# Redesigning a minibinder for molybdenum cofactor guanylyltransferase

The target is molybdenum cofactor guanylyltransferase from Marinomonas.

Target sequence: MAYESLAGVILAGGKSTRMASQDKGLLLFDGQPMALRVALALEGVADVVFINANRNIELYRELGFEVISDVERHHDKGPLSGLFTCLQRVETSHLLVSPCDTPRISTAAFLALQVASIEKPNQIHYLTGESGFHPLHAILPTNAALLKLDGFLEQKNRNSVMAFYEFFGCASVVWGKGEELLNVNTPDELS

Starting minibinder: METILLFKKKVYVEEFKKKINDYRKLSEELRKRYELKLSLDADEVDENGRELVTFIVEGRPKED

In silico complex, binder last:
Amino acid sequence: MAYESLAGVILAGGKSTRMASQDKGLLLFDGQPMALRVALALEGVADVVFINANRNIELYRELGFEVISDVERHHDKGPLSGLFTCLQRVETSHLLVSPCDTPRISTAAFLALQVASIEKPNQIHYLTGESGFHPLHAILPTNAALLKLDGFLEQKNRNSVMAFYEFFGCASVVWGKGEELLNVNTPDELS
Amino acid sequence: METILLFKKKVYVEEFKKKINDYRKLSEELRKRYELKLSLDADEVDENGRELVTFIVEGRPKED
């Protein structure tokens, strides 16, 4: 298959609690919701951008993006649930994903993933940096990944992102600006 | 055969995006003669906040 088109998705459907735990994608970083900062960087390379979220759906929609909520099939598989849902929903040849909690991520980092996929469009490509692997910054061939992920998740206790990528066939892309890949997880890190 | 540098250029991100189809076509032509590796390395942000990257194309000549 060939590279033809690209959707971008922010994975904001992380673990939720029934209590007042903050939705990370909506926390402000430099005055903007973190998911919005990531979405704006994705718009620099993707033809269309969605947010994957399972709560605060209207708040995410107010950021200006269509929201995709997880389907029931393969629910409760961590990030792979959101990934499965998004691979099933998008109509582009490739899907670029990012977590919502790296508000410093650049369009250039996503473009490096796009270039790698143009070169080898049948592999999953994910970012690595000085701090290690960043598998949720990745570009995937949509239809082939959907098919393989569906089968991968049918097997008991299979919900590791890197295990799926290794099963499918993947390659890393080194990104030299490690600050862009740092997660922002606490209120102190937001200031 | 050794991998050789075919192309290396510092470009603005928005300009690279506009030319990505031209680069795709160039890579298709080069793949007739080379096993290619395309990459973008992180670069600076200029004084006006515009992002730069270094676009690199490397190739190993294919055996005849």

All structures and binding outcomes here are computed predictions, not laboratory measurements.

## Round 1: V13Y

V13Y, in the binder's first helix, gives a much poorer predicted binder. Val13 rests against the target's Ala108, whereas the tyrosine variant cannot be placed on the target with confidence. The ring may be too large for this spot, and the starting design remains the parent sequence.

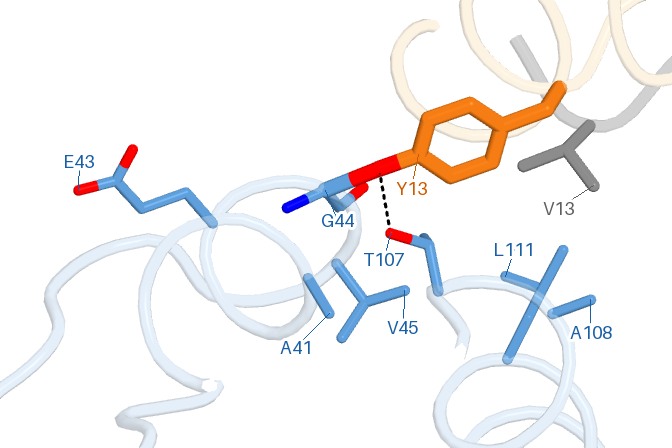
V13Y, with the old side chain in gray, the new one in orange and target residues, including Thr107, Ala108 and Leu111, in blue. Each close-up shows one of several predicted models, with close polar atoms joined by dashes; only those that persist from model to model count as bonds in the text.

## Round 2: K17G

K17G, a turn further along the helix, leaves predicted binding about the same. Lys17 lies against the target's Val45 and hydrogen-bonds to its backbone, while glycine only grazes the target's Gly44 and Leu111. The lysine's contacts seem dispensable, but the substitution is not kept.

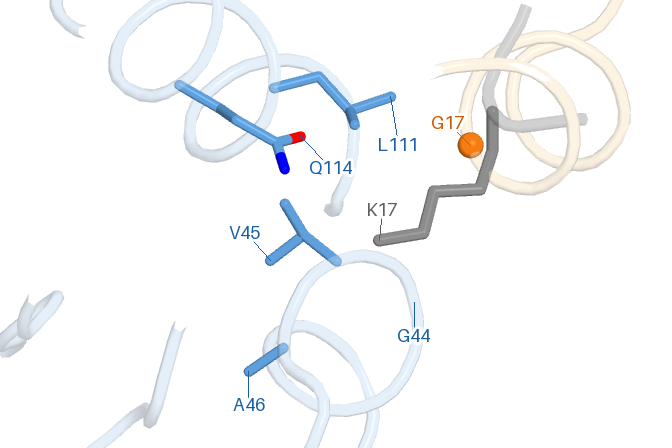
K17G beside target residues Gly44, Val45 and Leu111.

## Round 3: E44D

With E44D, in the second strand, the design is a comparable predicted binder. Both glutamate and the shorter aspartate merely brush the target's Lys177. Keeping the charge at such a marginal contact probably changes little, and Glu44 stays.

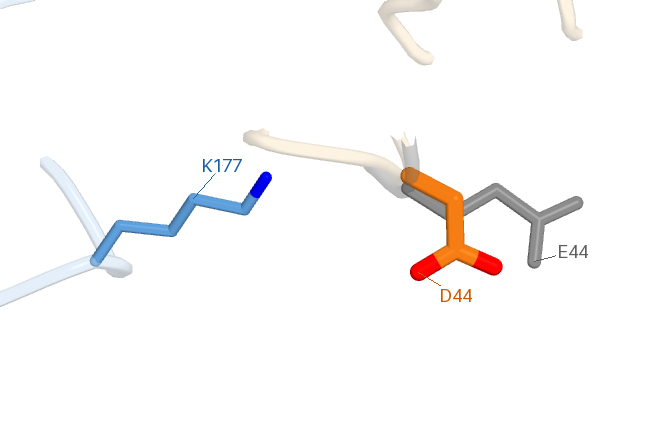
E44D near the target's Lys177.

## Round 4: L38N

L38N, also in the second strand, makes a poorer predicted binder and is dropped. Leu38 touches the target's Val115 and forms a backbone hydrogen bond with its Glu119. Asparagine also bonds to Glu119 but leaves Val115, and the binder loses contacts with the target's Ala108. A polar amide seems a poor replacement for hydrophobic contact here.

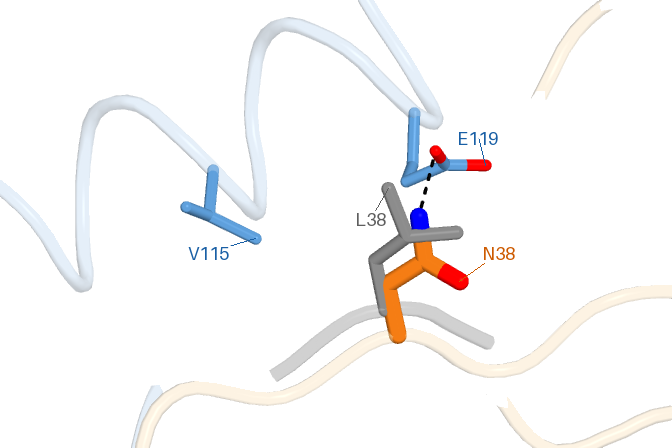
L38N with target residues Val115 and Glu119.

## Round 5: V53N

V53N, in the third strand, yields a far poorer predicted binder. Val53 sits against the target's Ala108, and with asparagine no reliable complex emerges. Placing an amide against a methyl group, which cannot replace its hydrogen bonds to water, is a plausible cost.

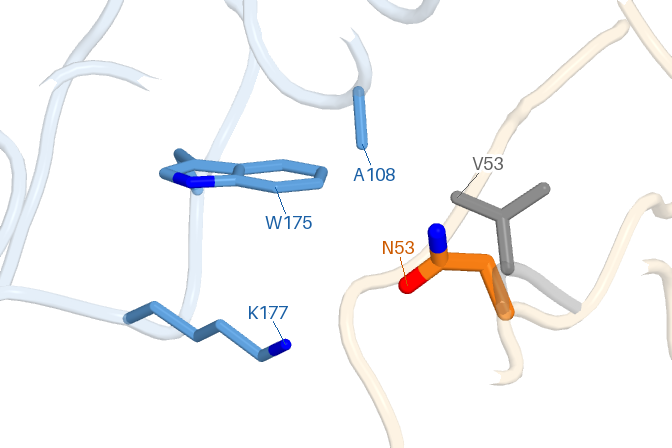
V53N with the target's Ala108, Trp175 and Lys177.

## Round 6: L40F

The L40F variant is a much poorer predicted binder. From the second strand, Leu40 nestles among Leu111, Ala112 and Val115 on a target helix, but phenylalanine leaves the binder's placement uncertain. Both side chains are hydrophobic, so the ring's size and flat shape are the likelier problem.

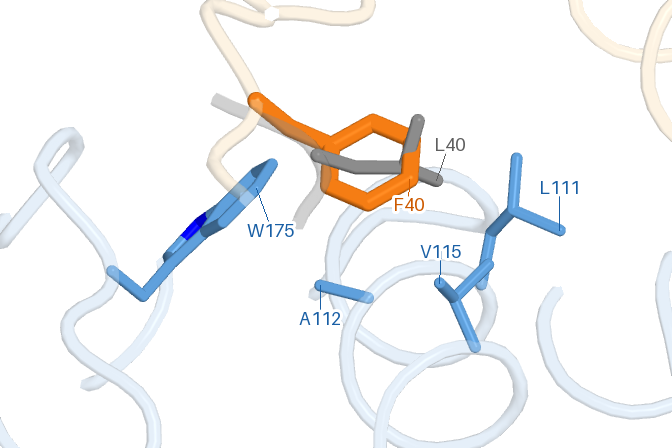
L40F among target residues Leu111, Ala112, Val115 and Trp175.

## Round 7: A42P

A42P produces a better predicted binder and becomes the parent sequence. Ala42, in the second strand, meets Trp175 and Lys177 in a target loop. Proline keeps those contacts and adds Gly176, while the binder's Glu51 gains a hydrogen bond to the backbone of the target's Thr107. The proline ring may both fit the loop more fully and steady the binder's backbone.

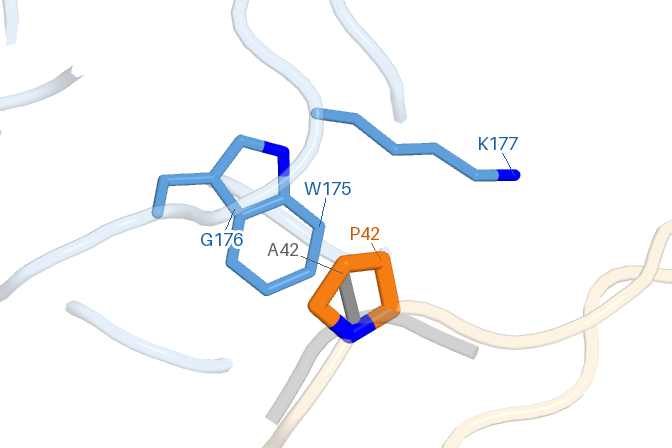
A42P beside the target's Trp175, Gly176 and Lys177.

## Round 8: V53M

V53M is a far poorer predicted binder than the new parent sequence. Methionine retains valine's contact with the target's Ala108 and reaches its Leu111, but the binder's Glu51 loses the bond to the target's Thr107. Together with V53N, this suggests that the position needs a side chain that is both compact and nonpolar.

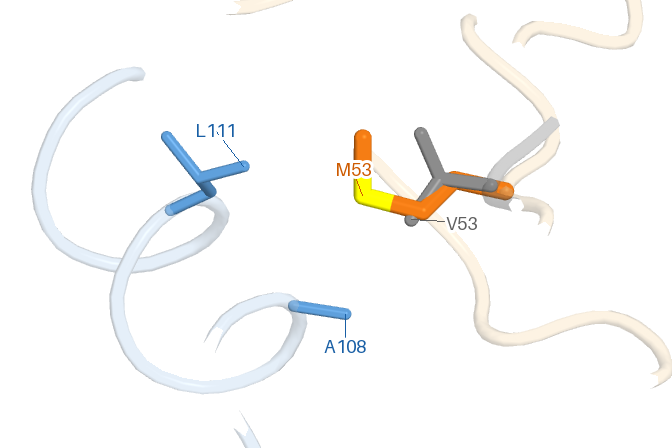
V53M with target residues Ala108 and Leu111.

## Round 9: L38P

L38P gives a better predicted binder and is carried forward. In the parent sequence, Leu38 now leans on the target's Glu119, while proline touches both Glu119 and Val115. The binder's Tyr23, Arg24 and Leu36 gain contacts with the target's Ile118, Tyr3 and Glu119, respectively, though contacts at its Thr107 and Ala108 are lost. Unlike asparagine, proline offers Val115 a nonpolar surface, which may explain their opposite outcomes.

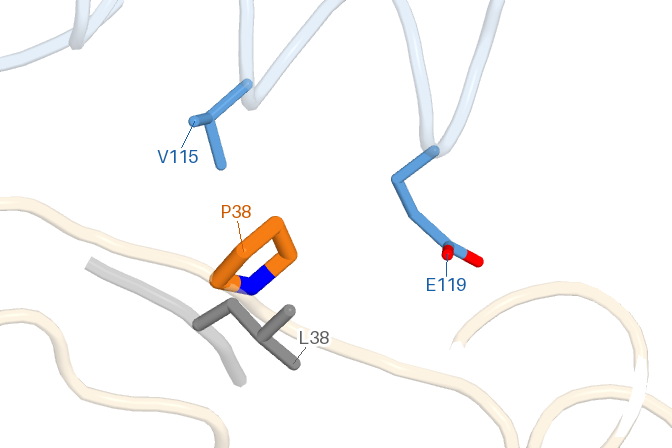
L38P next to the target's Val115 and Glu119.

## Round 10: F16M

F16M, in the first helix, makes a better predicted binder and joins the parent sequence. Phe16 contacts the target's Leu111 and Val115. Methionine keeps only Leu111, while the binder's Ile20 picks up Val115 and its Val13 leaves the target's Ala108. A slimmer, flexible side chain may let the helix settle more comfortably.

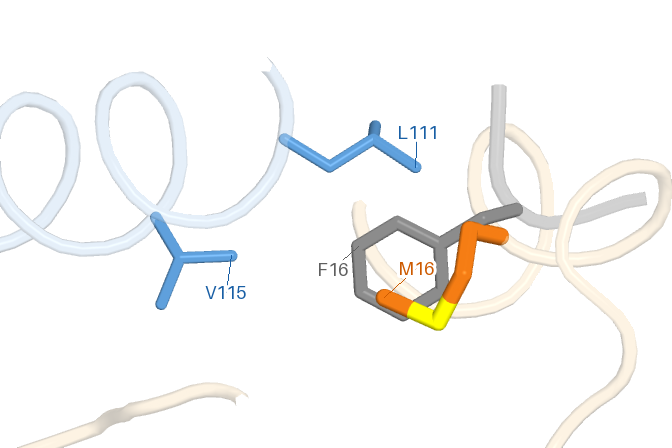
F16M with target residues Leu111 and Val115.

## Round 11: L26N

Predicted binding is essentially unchanged by L26N, which is not kept. Neither leucine nor asparagine at this first-helix position makes lasting contact with the target, so the change in polarity probably has little bearing on the interface.

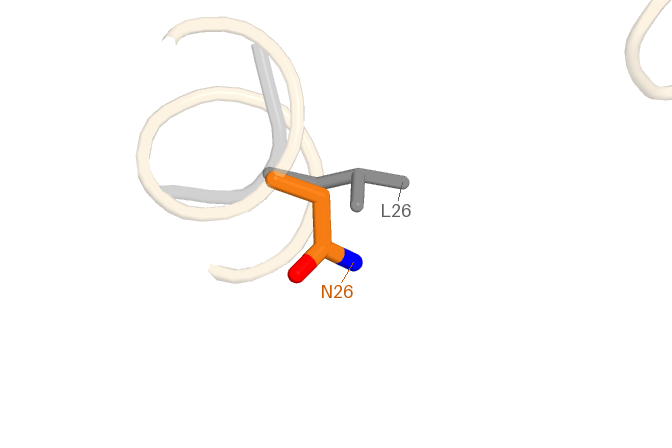
L26N, with no target residue near enough to draw.

## Round 12: L40E

L40E results in a much poorer predicted binder. Leucine's fit against the target's Leu111, Ala112 and Val115 gives way to a complex too uncertain to interpret. Glutamate would bring a charge into this hydrophobic patch, where burying it is likely to be costly.

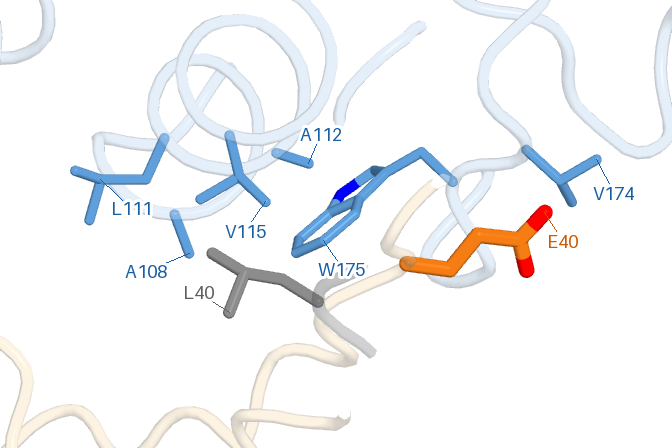
L40E, overlaid on the parent sequence's pose, with target residues including Leu111, Ala112 and Val115.

## Round 13: D43L

D43L, in the second strand, is a far poorer predicted binder. Asp43 makes a backbone hydrogen bond to the target's Lys177, which leucine hardly reaches. New hydrogen bonds from the binder's Lys17 and Arg31 do not compensate. Aspartate may help hold the strand in a shape that permits the backbone bond.

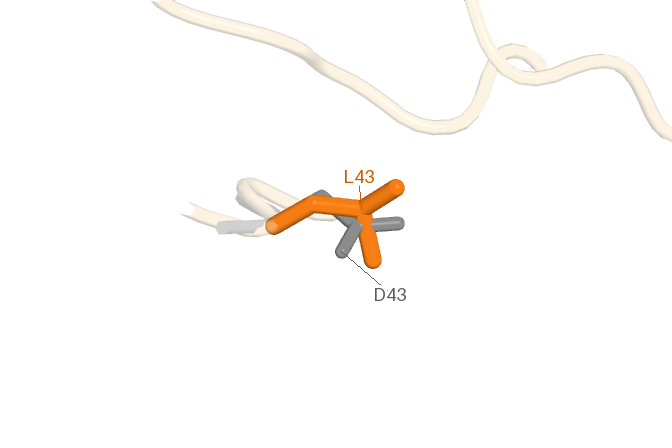
D43L, with no target residue within drawing range.

## Round 14: P42Y

P42Y gives a similar predicted binder, so proline stays. Tyrosine covers the same target residues, Trp175, Gly176 and Lys177, although the binder's Asp43 loses its backbone bond to Lys177. The site evidently has room for a large ring, and losing that bond may not be the whole explanation for D43L.

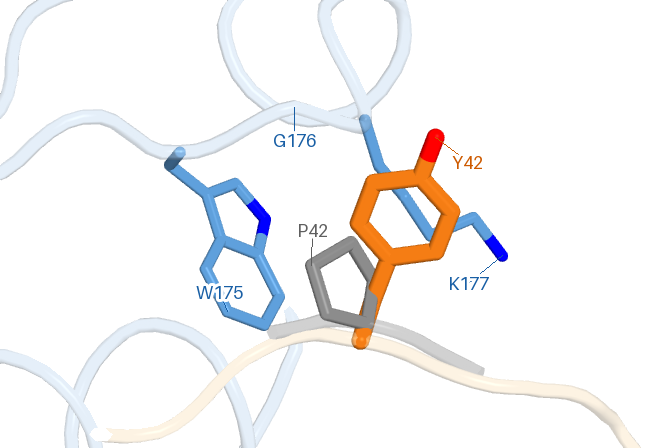
P42Y alongside the target's Trp175, Gly176 and Lys177.

## Round 15: L40Y

With L40Y, the design is a much poorer predicted binder. Like leucine, tyrosine contacts the target's Leu111, Ala112 and Val115. However, the binder's Ile20 parts from Val115, and its Arg31 loses a salt bridge to the target's Glu119. The bulky ring may push the surrounding interface out of register, a reading that also fits L40F.

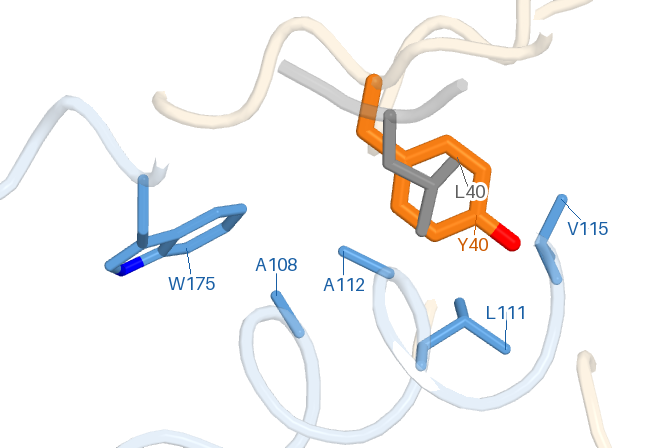
L40Y among target residues including Leu111, Ala112 and Val115.

## Round 16: R31H

R31H, in the first helix, is neither a better nor a poorer predicted binder, and Arg31 remains. Its salt bridge with the target's Glu119 becomes a hydrogen bond from histidine. A full positive charge therefore seems unnecessary here.

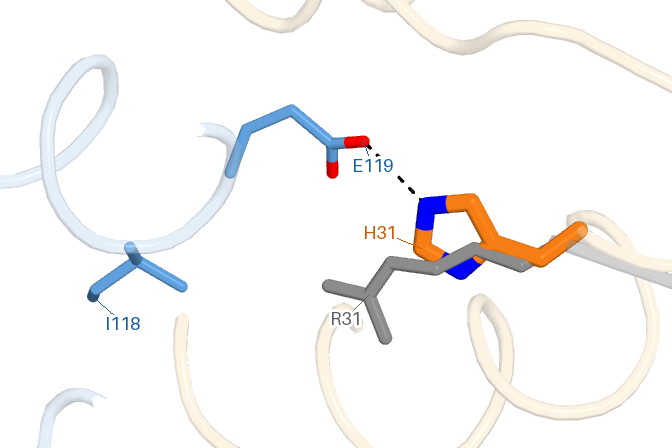
R31H near the target's Ile118 and Glu119.

## Round 17: D41M

D41M, in the second strand, yields a better predicted binder and is kept. Aspartate and methionine both only skim the target's Trp175. Elsewhere, the binder's Tyr23 gains contact with the target's Glu119, while its Arg24 loses a hydrogen bond to the target's Tyr3 and contact with Ile118. These shifts do not clearly explain the gain.

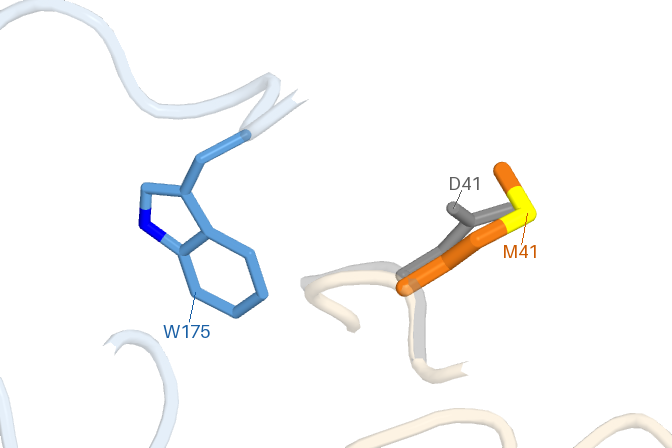
D41M beside the target's Trp175.

## The design with F16M, L38P, D41M and A42P

The best design carries these four substitutions and is a far better predicted binder than the start, with a confidently modelled interface.

Final sequence: METILLFKKKVYVEEMKKKINDYRKLSEELRKRYELKPSLMPDEVDENGRELVTFIVEGRPKED

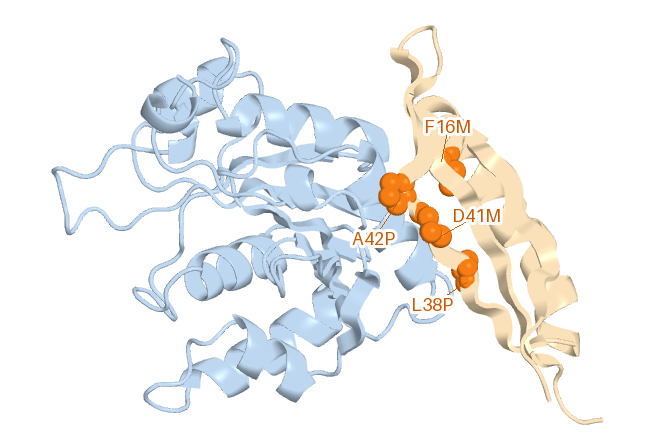
The whole final complex, with the target in pale blue, the binder in pale orange and side chains that differ from the start as orange spheres.

## What this target wants from a binder

The predictions favor a close hydrophobic fit along the target helix bearing Ala108, Leu111, Ala112 and Val115. On the binder, that means leucine at 40, methionine at 16 and proline at 38, supported by Ile20 and Phe55. Valine is preferred at 13 and 53 over the replacements tried.

At the target's Trp175 to Lys177 loop, they favor proline at binder position 42, with tyrosine tolerated, and aspartate at 43. Methionine is preferred to aspartate at 41 for unclear reasons. The target's Glu119 finds polar partners in the binder's Tyr23 and Arg31, and histidine serves about as well at 31.

The predictions argue against aromatic or acidic residues at binder position 40, tyrosine at 13, asparagine at 38 or 53, methionine at 53 and leucine at 43. Against this target's helix, a nonpolar side chain of suitable size appears to matter more than one that reaches additional residues.